# Editing a minibinder against a Brugia MIF4G domain-containing protein

The binder covers a largely helical surface of a MIF4G domain-containing protein from Brugia, where nonpolar side chains lie among charged ones. The binder is a helical miniprotein of 89 residues. All structures and binding outcomes here are predictions from computer models of the complex, not measurements.

Target sequence, possibly one domain of the protein: MLSLMNQINASVKGGLFNAQLANQIFVLCQQLKFSGQLLEQSHKNELNRVFVSLRQACCRDNGQLGTPCRLKMMELVELRAMGWRPSLAHTQYYLNRPEQQQQQIGIF

Starting binder: MKKKRKKKLFKLVKKLSKILIKAIEVIEDDDDDDDEAEKKELIGAGRVLLRFLRRAYTTGNEAFARDALQILEESPEIKKLLEKYRRKV

A model of the two together, with the target as the first chain:
């Protein structure tokens, strides 16, 4: 887990937005769904560092990671914001392609 | 206390969303900008942040809204997009 986070941090710092990074983000998402609450208590500094990287990758990758990866990063940021306790609405939103729902709701 | 801070936060989220929409439109339509690669990068970053802000507004999640604001603070691309927008208006 921590090695995966360090690899993600290094890739983002080096500007390497490739398929390996995208795969690592998918793996991180699956692992944090099970372990995020425990890691929040035991390794909060490491989580903080990787979430800095996730936020940076969302806006600085020039779309190179692709929409599915961007949705996984957004899903993770929201899950942590929910205290690692997903609601039914959170699960349904990321199954129903949030970009399409936002377009249907329209602009403020 | 918490309700007042929450209302102020989501007023900011809504305001930033509107500014980003306008900034993206103005910069995308700017034919005088010679750096098309930079323009594309700034617009792309703006669209990603807009997605975060809209999701935060829809859910009402304060922590997620603060994460979206952190993206704004950490992104030189968003800052440059907004600076270019400010110079045009």
């Amino acid at each position: 887990m921590l090695s995966l986070m360090n690899q993600i941090n290094a890739s983002v710092k080096g500007g390497l937005f490739n398929a390996q990074l995208a795969n690592q983000i998918f793996v991180l998402c699956q692992q944090l769904k099970f372990s995020g609450q425990l890691l929040e208590q035991s390794h909060k500094n490491e989580l903080n560092r990787v979430f800095v990287s996730l936020r940076q990758a969302c806006c600085r990758d020039n779309g190179q990671l692709g929409t599915p990866c961007r949705l996984k990063m957004m899903e993770l940021v929201e899950l942590r914001a929910m205290g690692w306790r997903p609601s039914l609405a959170h699960t349904q939103y990321y199954l129903n392609r949030p970009e399409q729902q936002q377009q249907q709701i329209g602009i403020f | 206390m918490k309700k007042k801070r929450k209302k102020k936060l989501f007023k900011l989220v809504k305001k930033l969303s509107k500014i980003l929409i306008k900034a993206i439109e103005v910069i995308e339509d700017d034919d005088d900008d010679d750096d098309e690669a930079e323009k594309k990068e700034l617009i792309g970053a703006g669209r990603v942040l807009l997605r975060f802000l809209r999701r935060a507004y829809t859910t009402g999640n304060e922590a997620f809204a603060r994460d979206a604001l952190q993206i704004l603070e950490e992104s030189p691309e968003i800052k440059k997009l907004l600076e270019k927008y400010r110079r045009k208006v």

At the start, binder helices 2 and 3 cover the target's Cys58, Cys59, Met74, Val77 and Ala81, flanked by target Arg55 and Glu78. Helix 1 reaches target Ile107 and Phe108. Each mutant is made from, and compared with, the best design so far, called the baseline. All edits are in the binder.

## 1. K40R/F64M

K40R/F64M scores far below the baseline in predicted binding and is dropped. Binder Lys40, in helix 2, only grazes target Asn62, whereas Phe64, in helix 3, rests against target Met74, Val77 and Glu78. Losing the ring may loosen that packing, but the mutant cannot be placed reliably and neither edit can be singled out.

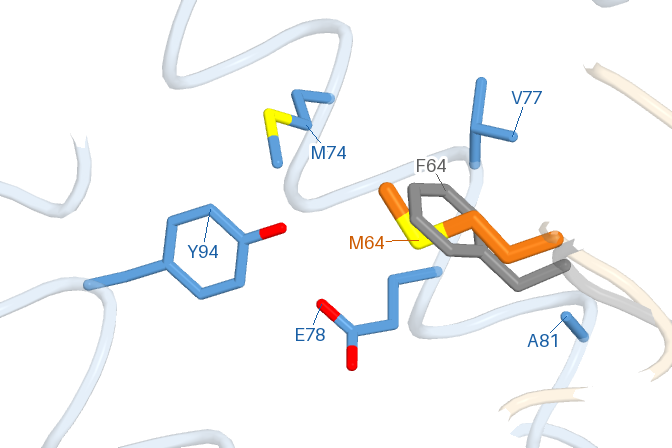
F64M overlaid on the earlier pose near target Met74, Val77 and Glu78, with the old side chain gray, the new one orange and target residues blue. Dashes in these pictures mark polar contacts in a single prediction; the description keeps to bonds found in a majority of the models.

## 2. Q70L/P76K

With Q70L/P76K the modelled interaction gets stronger, and this mutant becomes the baseline. Binder position 70, in helix 3, lies against target Arg55 as either glutamine or leucine. Position 76, in helix 4, makes no lasting target contact before or after, and binder Val48 loses target Cys59. The contacts do not explain the gain or show which edit supplies it.

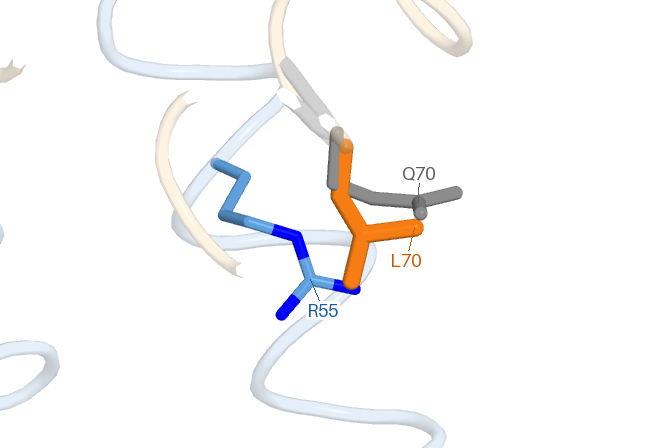
Q70L beside target Arg55.

## 3. I71Y/E77V

I71Y/E77V is predicted to destabilize the complex severely and is discarded, with no dependable pose. In the baseline, binder Ile71 in helix 3 leans on target Arg55, and Glu77 in helix 4 brushes target Cys59 and Arg60. Tyrosine may be too bulky, or valine may forfeit an attraction to target Arg60.

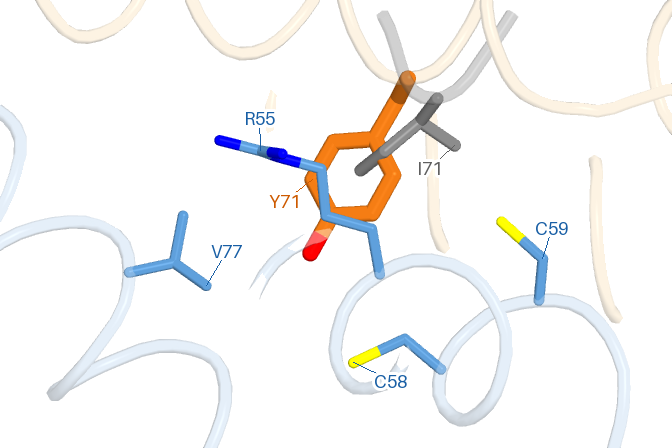
I71Y with target Arg55, Cys58, Cys59 and Val77.

## 4. E74D

E74D is a poorer predicted binder, so the baseline stands. Binder Glu74, in helix 3, forms a salt bridge with target Arg55, while aspartate only skims target Gln56. The charge is unchanged but the side chain is one methylene shorter, which suggests that the acid needs glutamate's reach.

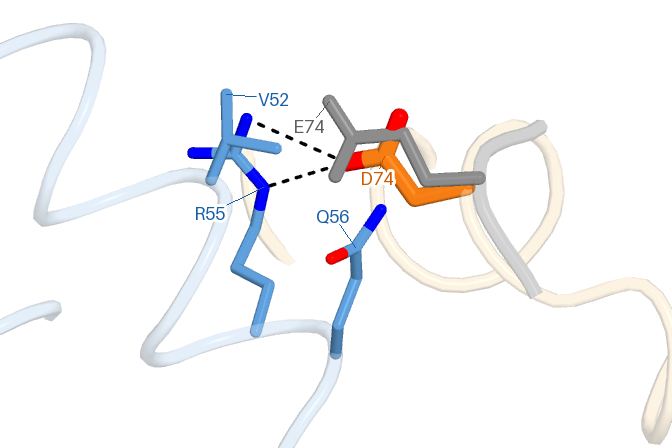
E74D with target Val52, Arg55 and Gln56.

## 5. A45I

The modelled interaction gets much weaker with A45I, which is rejected. Binder Ala45, in helix 2, sits against target Cys59, and the mutant has no trustworthy placement. A methyl group probably fills the available room, so branched isoleucine would force the surfaces apart.

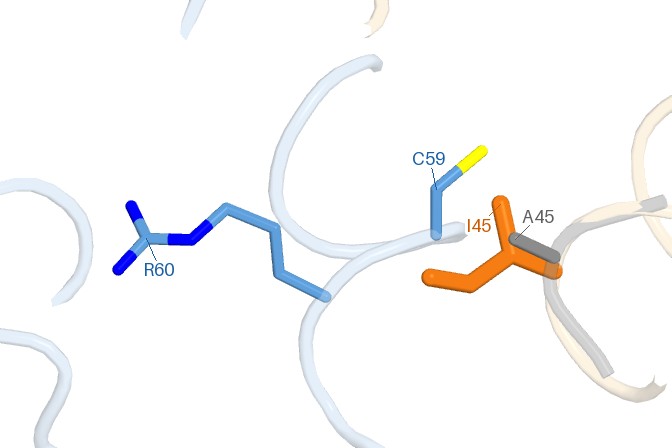
A45I overlaid on the earlier pose near target Cys59 and Arg60.

## 6. L70M

L70M scores below the baseline in predicted binding and is not kept. Both side chains contact target Arg55 from binder helix 3, so the contacts leave the loss unexplained. Methionine's greater flexibility may make it costlier to hold in place.

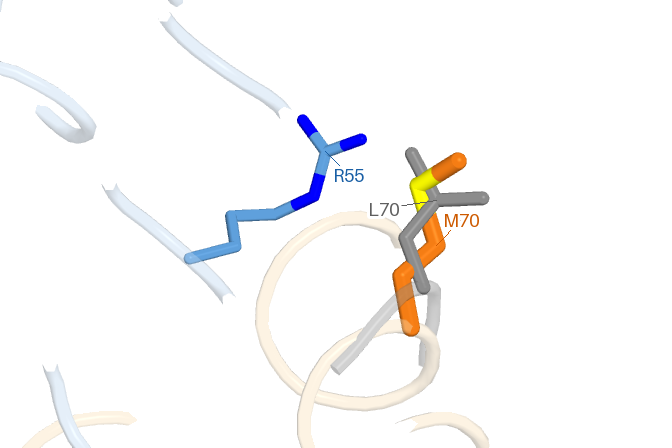
L70M beside target Arg55.

## 7. R55N/F64W

R55N/F64W is a far poorer predicted binder and is set aside. The binder's own Arg55, in helix 2, forms a salt bridge with target Glu78 and lies along target Met74 and Tyr93. Short, neutral asparagine cannot make that bridge. Tryptophan also adds bulk where binder Phe64 meets target Met74, Val77, Glu78 and Ala81. Either edit could explain why no reliable pose emerges.

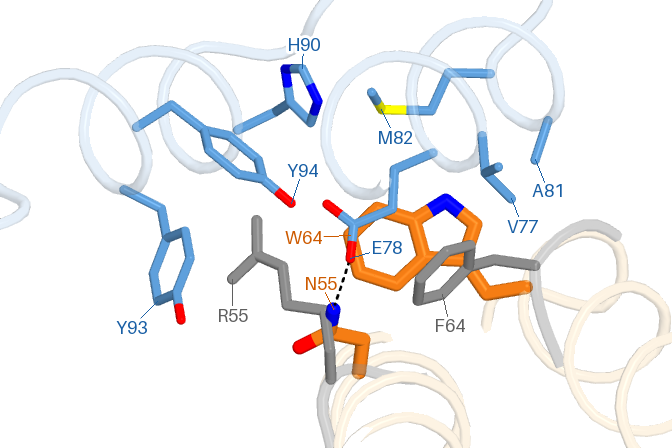
R55N/F64W with target Val77, Glu78, Ala81, Met82 and Tyr93.

## 8. F52M/F64V

For F52M/F64V, predicted binding falls far below the baseline, which stays. Binder Phe52, in helix 2, covers target Cys58, Met74 and Val77, sharing the latter two with binder Phe64. Replacing both rings with smaller side chains plausibly leaves this nonpolar patch underfilled, although the mutant's pose is too uncertain to confirm it.

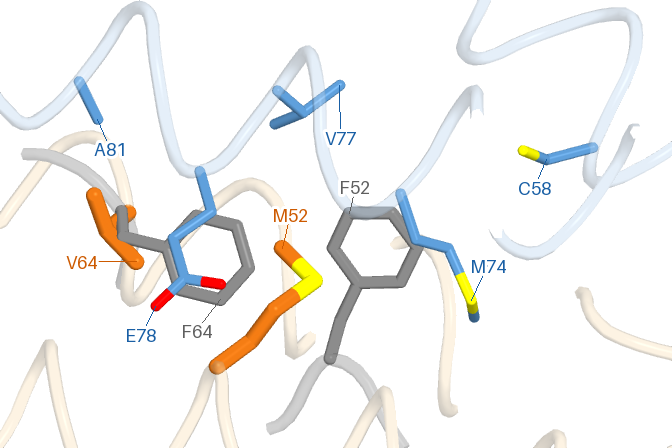
F52M/F64V with target Cys58, Met74, Val77, Glu78 and Ala81.

## 9. E74F/S75F/I78V

E74F/S75F/I78V is predicted to destabilize the complex greatly and is dropped. It removes the acid that pairs with target Arg55 and puts a ring where binder Ser75, in a loop, touches target Cys59. Binder Ile78, in helix 4, has no persistent target contact. Lost charge pairing and crowding are both plausible causes, but the models settle on no clear pose.

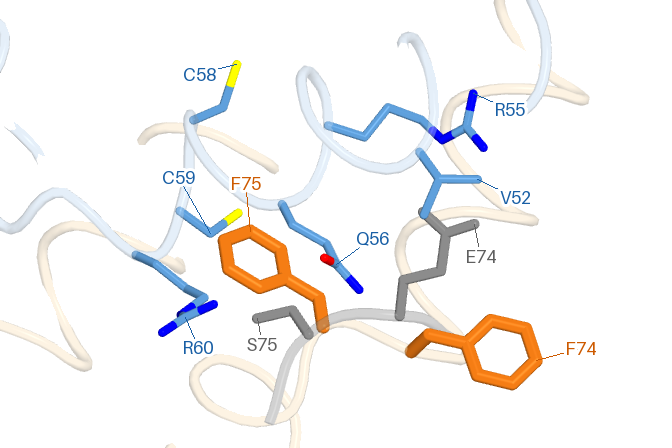
E74F and S75F overlaid on the earlier pose near target Arg55, Gln56 and Cys59.

## 10. K40R/E74T

K40R/E74T makes the modelled interaction much weaker and is not retained. Neither new side chain keeps a regular target contact, so the light touch on target Asn62 and the bridge from binder Glu74 to target Arg55 both disappear. The binder shifts, its Ser75 leaves target Cys59, and its Asp67 pairs with target Arg55 instead. Together with E74D, this suggests that the bridge from position 74 is hard to replace, though K40R may contribute.

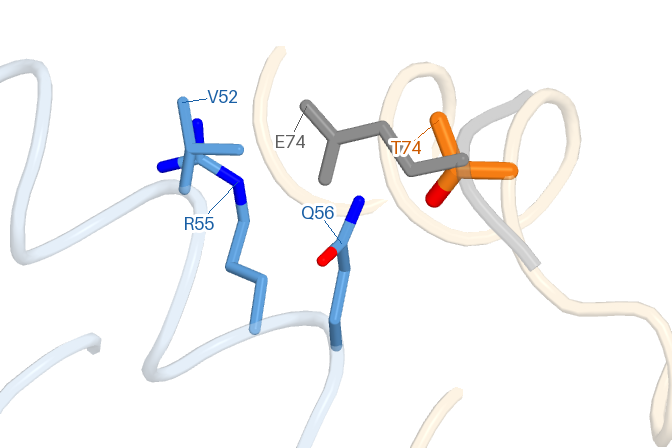
E74T with target Val52, Arg55 and Gln56.

## 11. D67Q

D67Q is predicted to stabilize the complex and is carried forward. Binder position 67, in helix 3, keeps its contact with target Val77, and glutamine adds a hydrogen bond to target Arg55. A longer, neutral side chain may suit this boundary between nonpolar and charged surface.

Nearby, binder Glu74 gains contact with target Val52 and a backbone hydrogen bond involving target Gln56, and binder Phe64 reaches target Met82. Binder Phe52 loses target Cys58, while binder Arg55 and Phe64 lose target Met74.

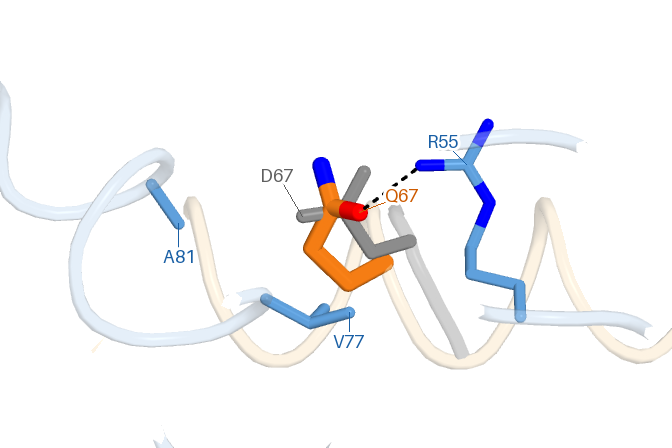
D67Q with target Arg55, Val77 and Ala81.

## 12. R51T/R54V/I71T

R51T/R54V/I71T scores above the baseline in predicted binding and replaces it. In binder helix 2, Thr51 keeps arginine's contact with target Met74 but not Gln101, and Val54 gives up target Phe108. In helix 3, Thr71 only grazes target Arg55 and Cys59. Binder Arg47 and Leu50 also lose target Ile105. These losses do not explain the improvement, though smaller side chains might let the helices settle more comfortably.

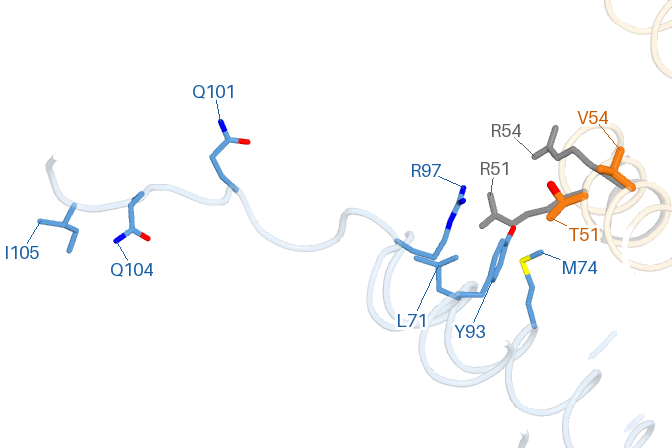
R51T and R54V with target Met74, Tyr93, Gln101, Gln104 and Ile105.

## 13. E41R/L70Q

E41R/L70Q leaves predicted binding about the same, and the baseline is retained. In binder helix 2, Arg41 rests against target Asn62, which glutamate only brushed along with Cys59 and Arg60. Binder Gln70 still contacts target Arg55. Binder Lys14, Ser17 and Lys18 gain target Phe108, while Gln67 loses its hydrogen bond to target Arg55. These changes may offset one another, and leucine at position 70 appears dispensable in this combination.

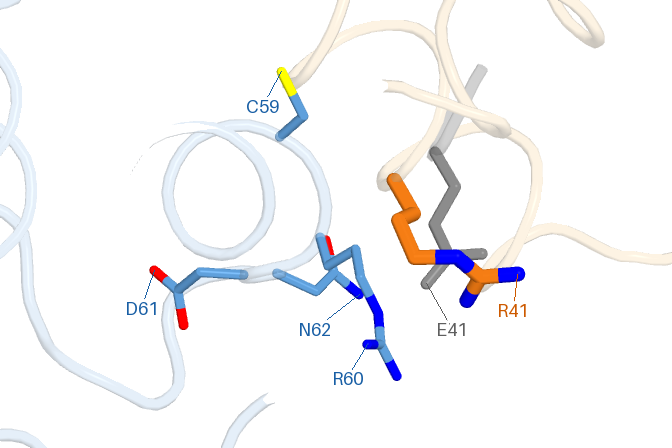
E41R with target Cys59, Arg60, Asp61 and Asn62.

## 14. A63G

The modelled interaction is essentially unchanged by A63G, which is not adopted. Binder Ala63, in helix 3, touches target Ala81, and glycine leaves only a faint contact. This methyl group seems to contribute little.

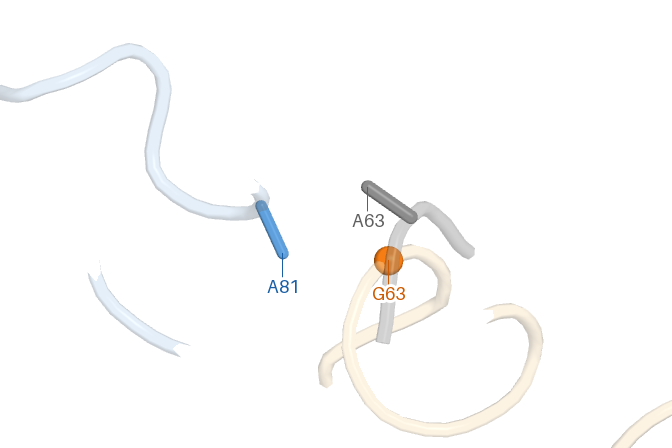
A63G beside target Ala81.

## 15. F64M/I78P

F64M/I78P is a better predicted binder and becomes the baseline. Binder Met64 keeps the contacts with target Glu78 and Met82 but loses Ala81. Binder Pro78 sits against target Cys59, which isoleucine only skimmed. Binder Lys14, Ser17 and Lys18 gain target Phe108, and Gln67 loses its hydrogen bond to target Arg55.

Proline's compact ring may fit well near the start of helix 4, but neither edit is isolated. F64M also appears in mutant 1, so that loss probably reflects its partner edit or the earlier background.

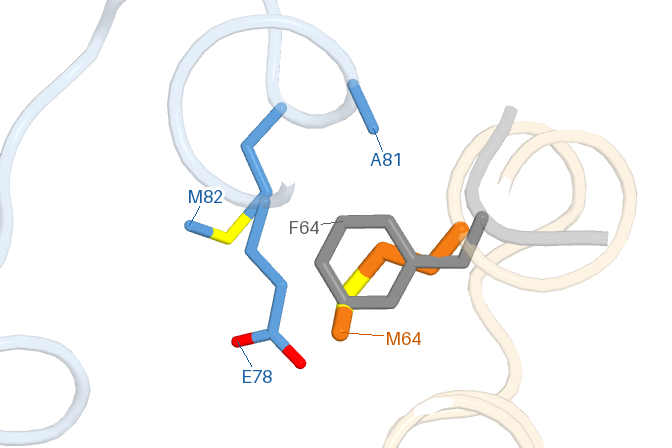
F64M with target Glu78, Ala81 and Met82.

## 16. S17Q/P78K

With S17Q/P78K the modelled interaction gets weaker, and the mutant is rejected. Binder Gln17, in helix 1, loses serine's contact with target Phe108, and Lys78 loses proline's contact with target Cys59. As the pose shifts, binder Lys14 and Lys18 also leave target Phe108, and Ile21 leaves target Ile105. Binder Arg47 and Val48 take up target Phe108, and Val48 regains target Cys59, evidently without compensating. Either longer side chain may disturb a close fit.

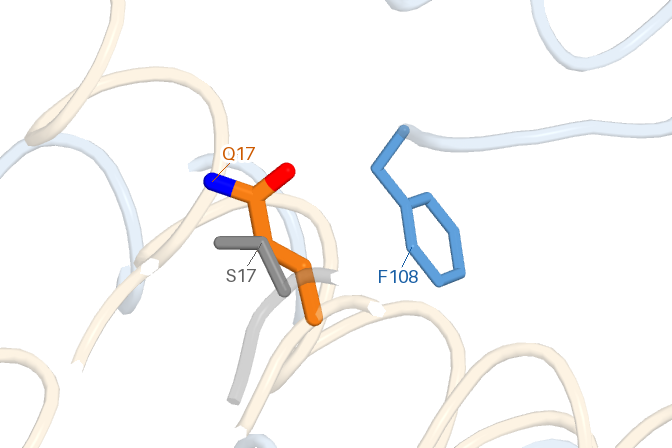
S17Q beside target Phe108.

## 17. F52Y

F52Y is predicted to destabilize the complex sharply and is discarded. Binder Phe52 lies against target Met74, Val77 and Glu78, whereas the tyrosine mutant has no credible pose. The only addition is a hydroxyl, which probably clashes or is buried without a hydrogen-bond partner.

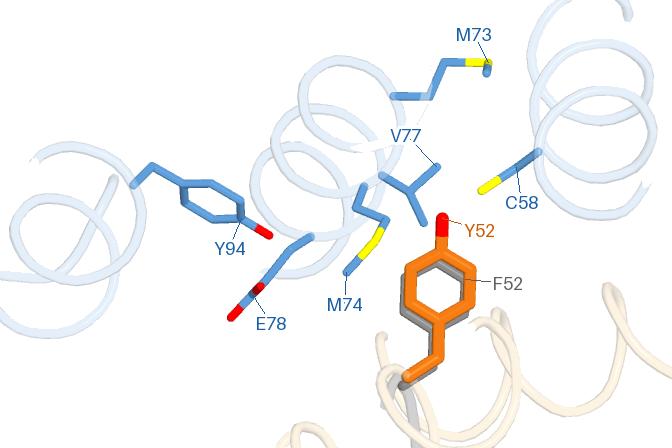
F52Y with target Cys58, Met74, Val77 and Glu78.

## What the predictions favor

The best design is mutant 15, which carries R51T/R54V/F64M/D67Q/Q70L/I71T/P76K/I78P. It is a far better predicted binder than the start, and its interface is modelled with confidence.

Final binder: MKKKRKKKLFKLVKKLSKILIKAIEVIEDDDDDDDEAEKKELIGAGRVLLTFLVRAYTTGNEAMARQALLTLEESKEPKKLLEKYRRKV

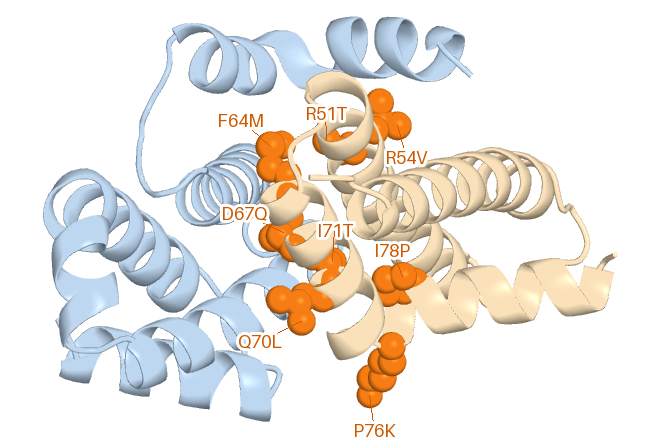
The final complex, with the target pale blue, the binder pale orange and side chains that differ from the start shown as orange spheres.

The predictions favor a nonpolar center held between salt bridges. Binder Phe52 covers target Met74 and Val77, and Met64 reaches target Met82. Binder Glu74 pairs with target Arg55, supported by Leu70 and by Gln67, whose hydrogen bond does not persist. In the final model, binder Arg55 pairs with target Glu78 and binder Glu77 with target Arg60, although neither binder residue is tested alone.

Compact side chains appear to suit target Cys59, which meets binder Ala45, Ser75 and Pro78. In the final model, binder Thr51 also hydrogen-bonds to target Gln101, while Val54, Tyr57 and helix 1 gather around target Phe108.

The clearest things to avoid, judged by single edits, are added bulk at binder position 45, a hydroxyl on the ring at 52, a shorter acid at 74, methionine at 70 and a return to aspartate at 67.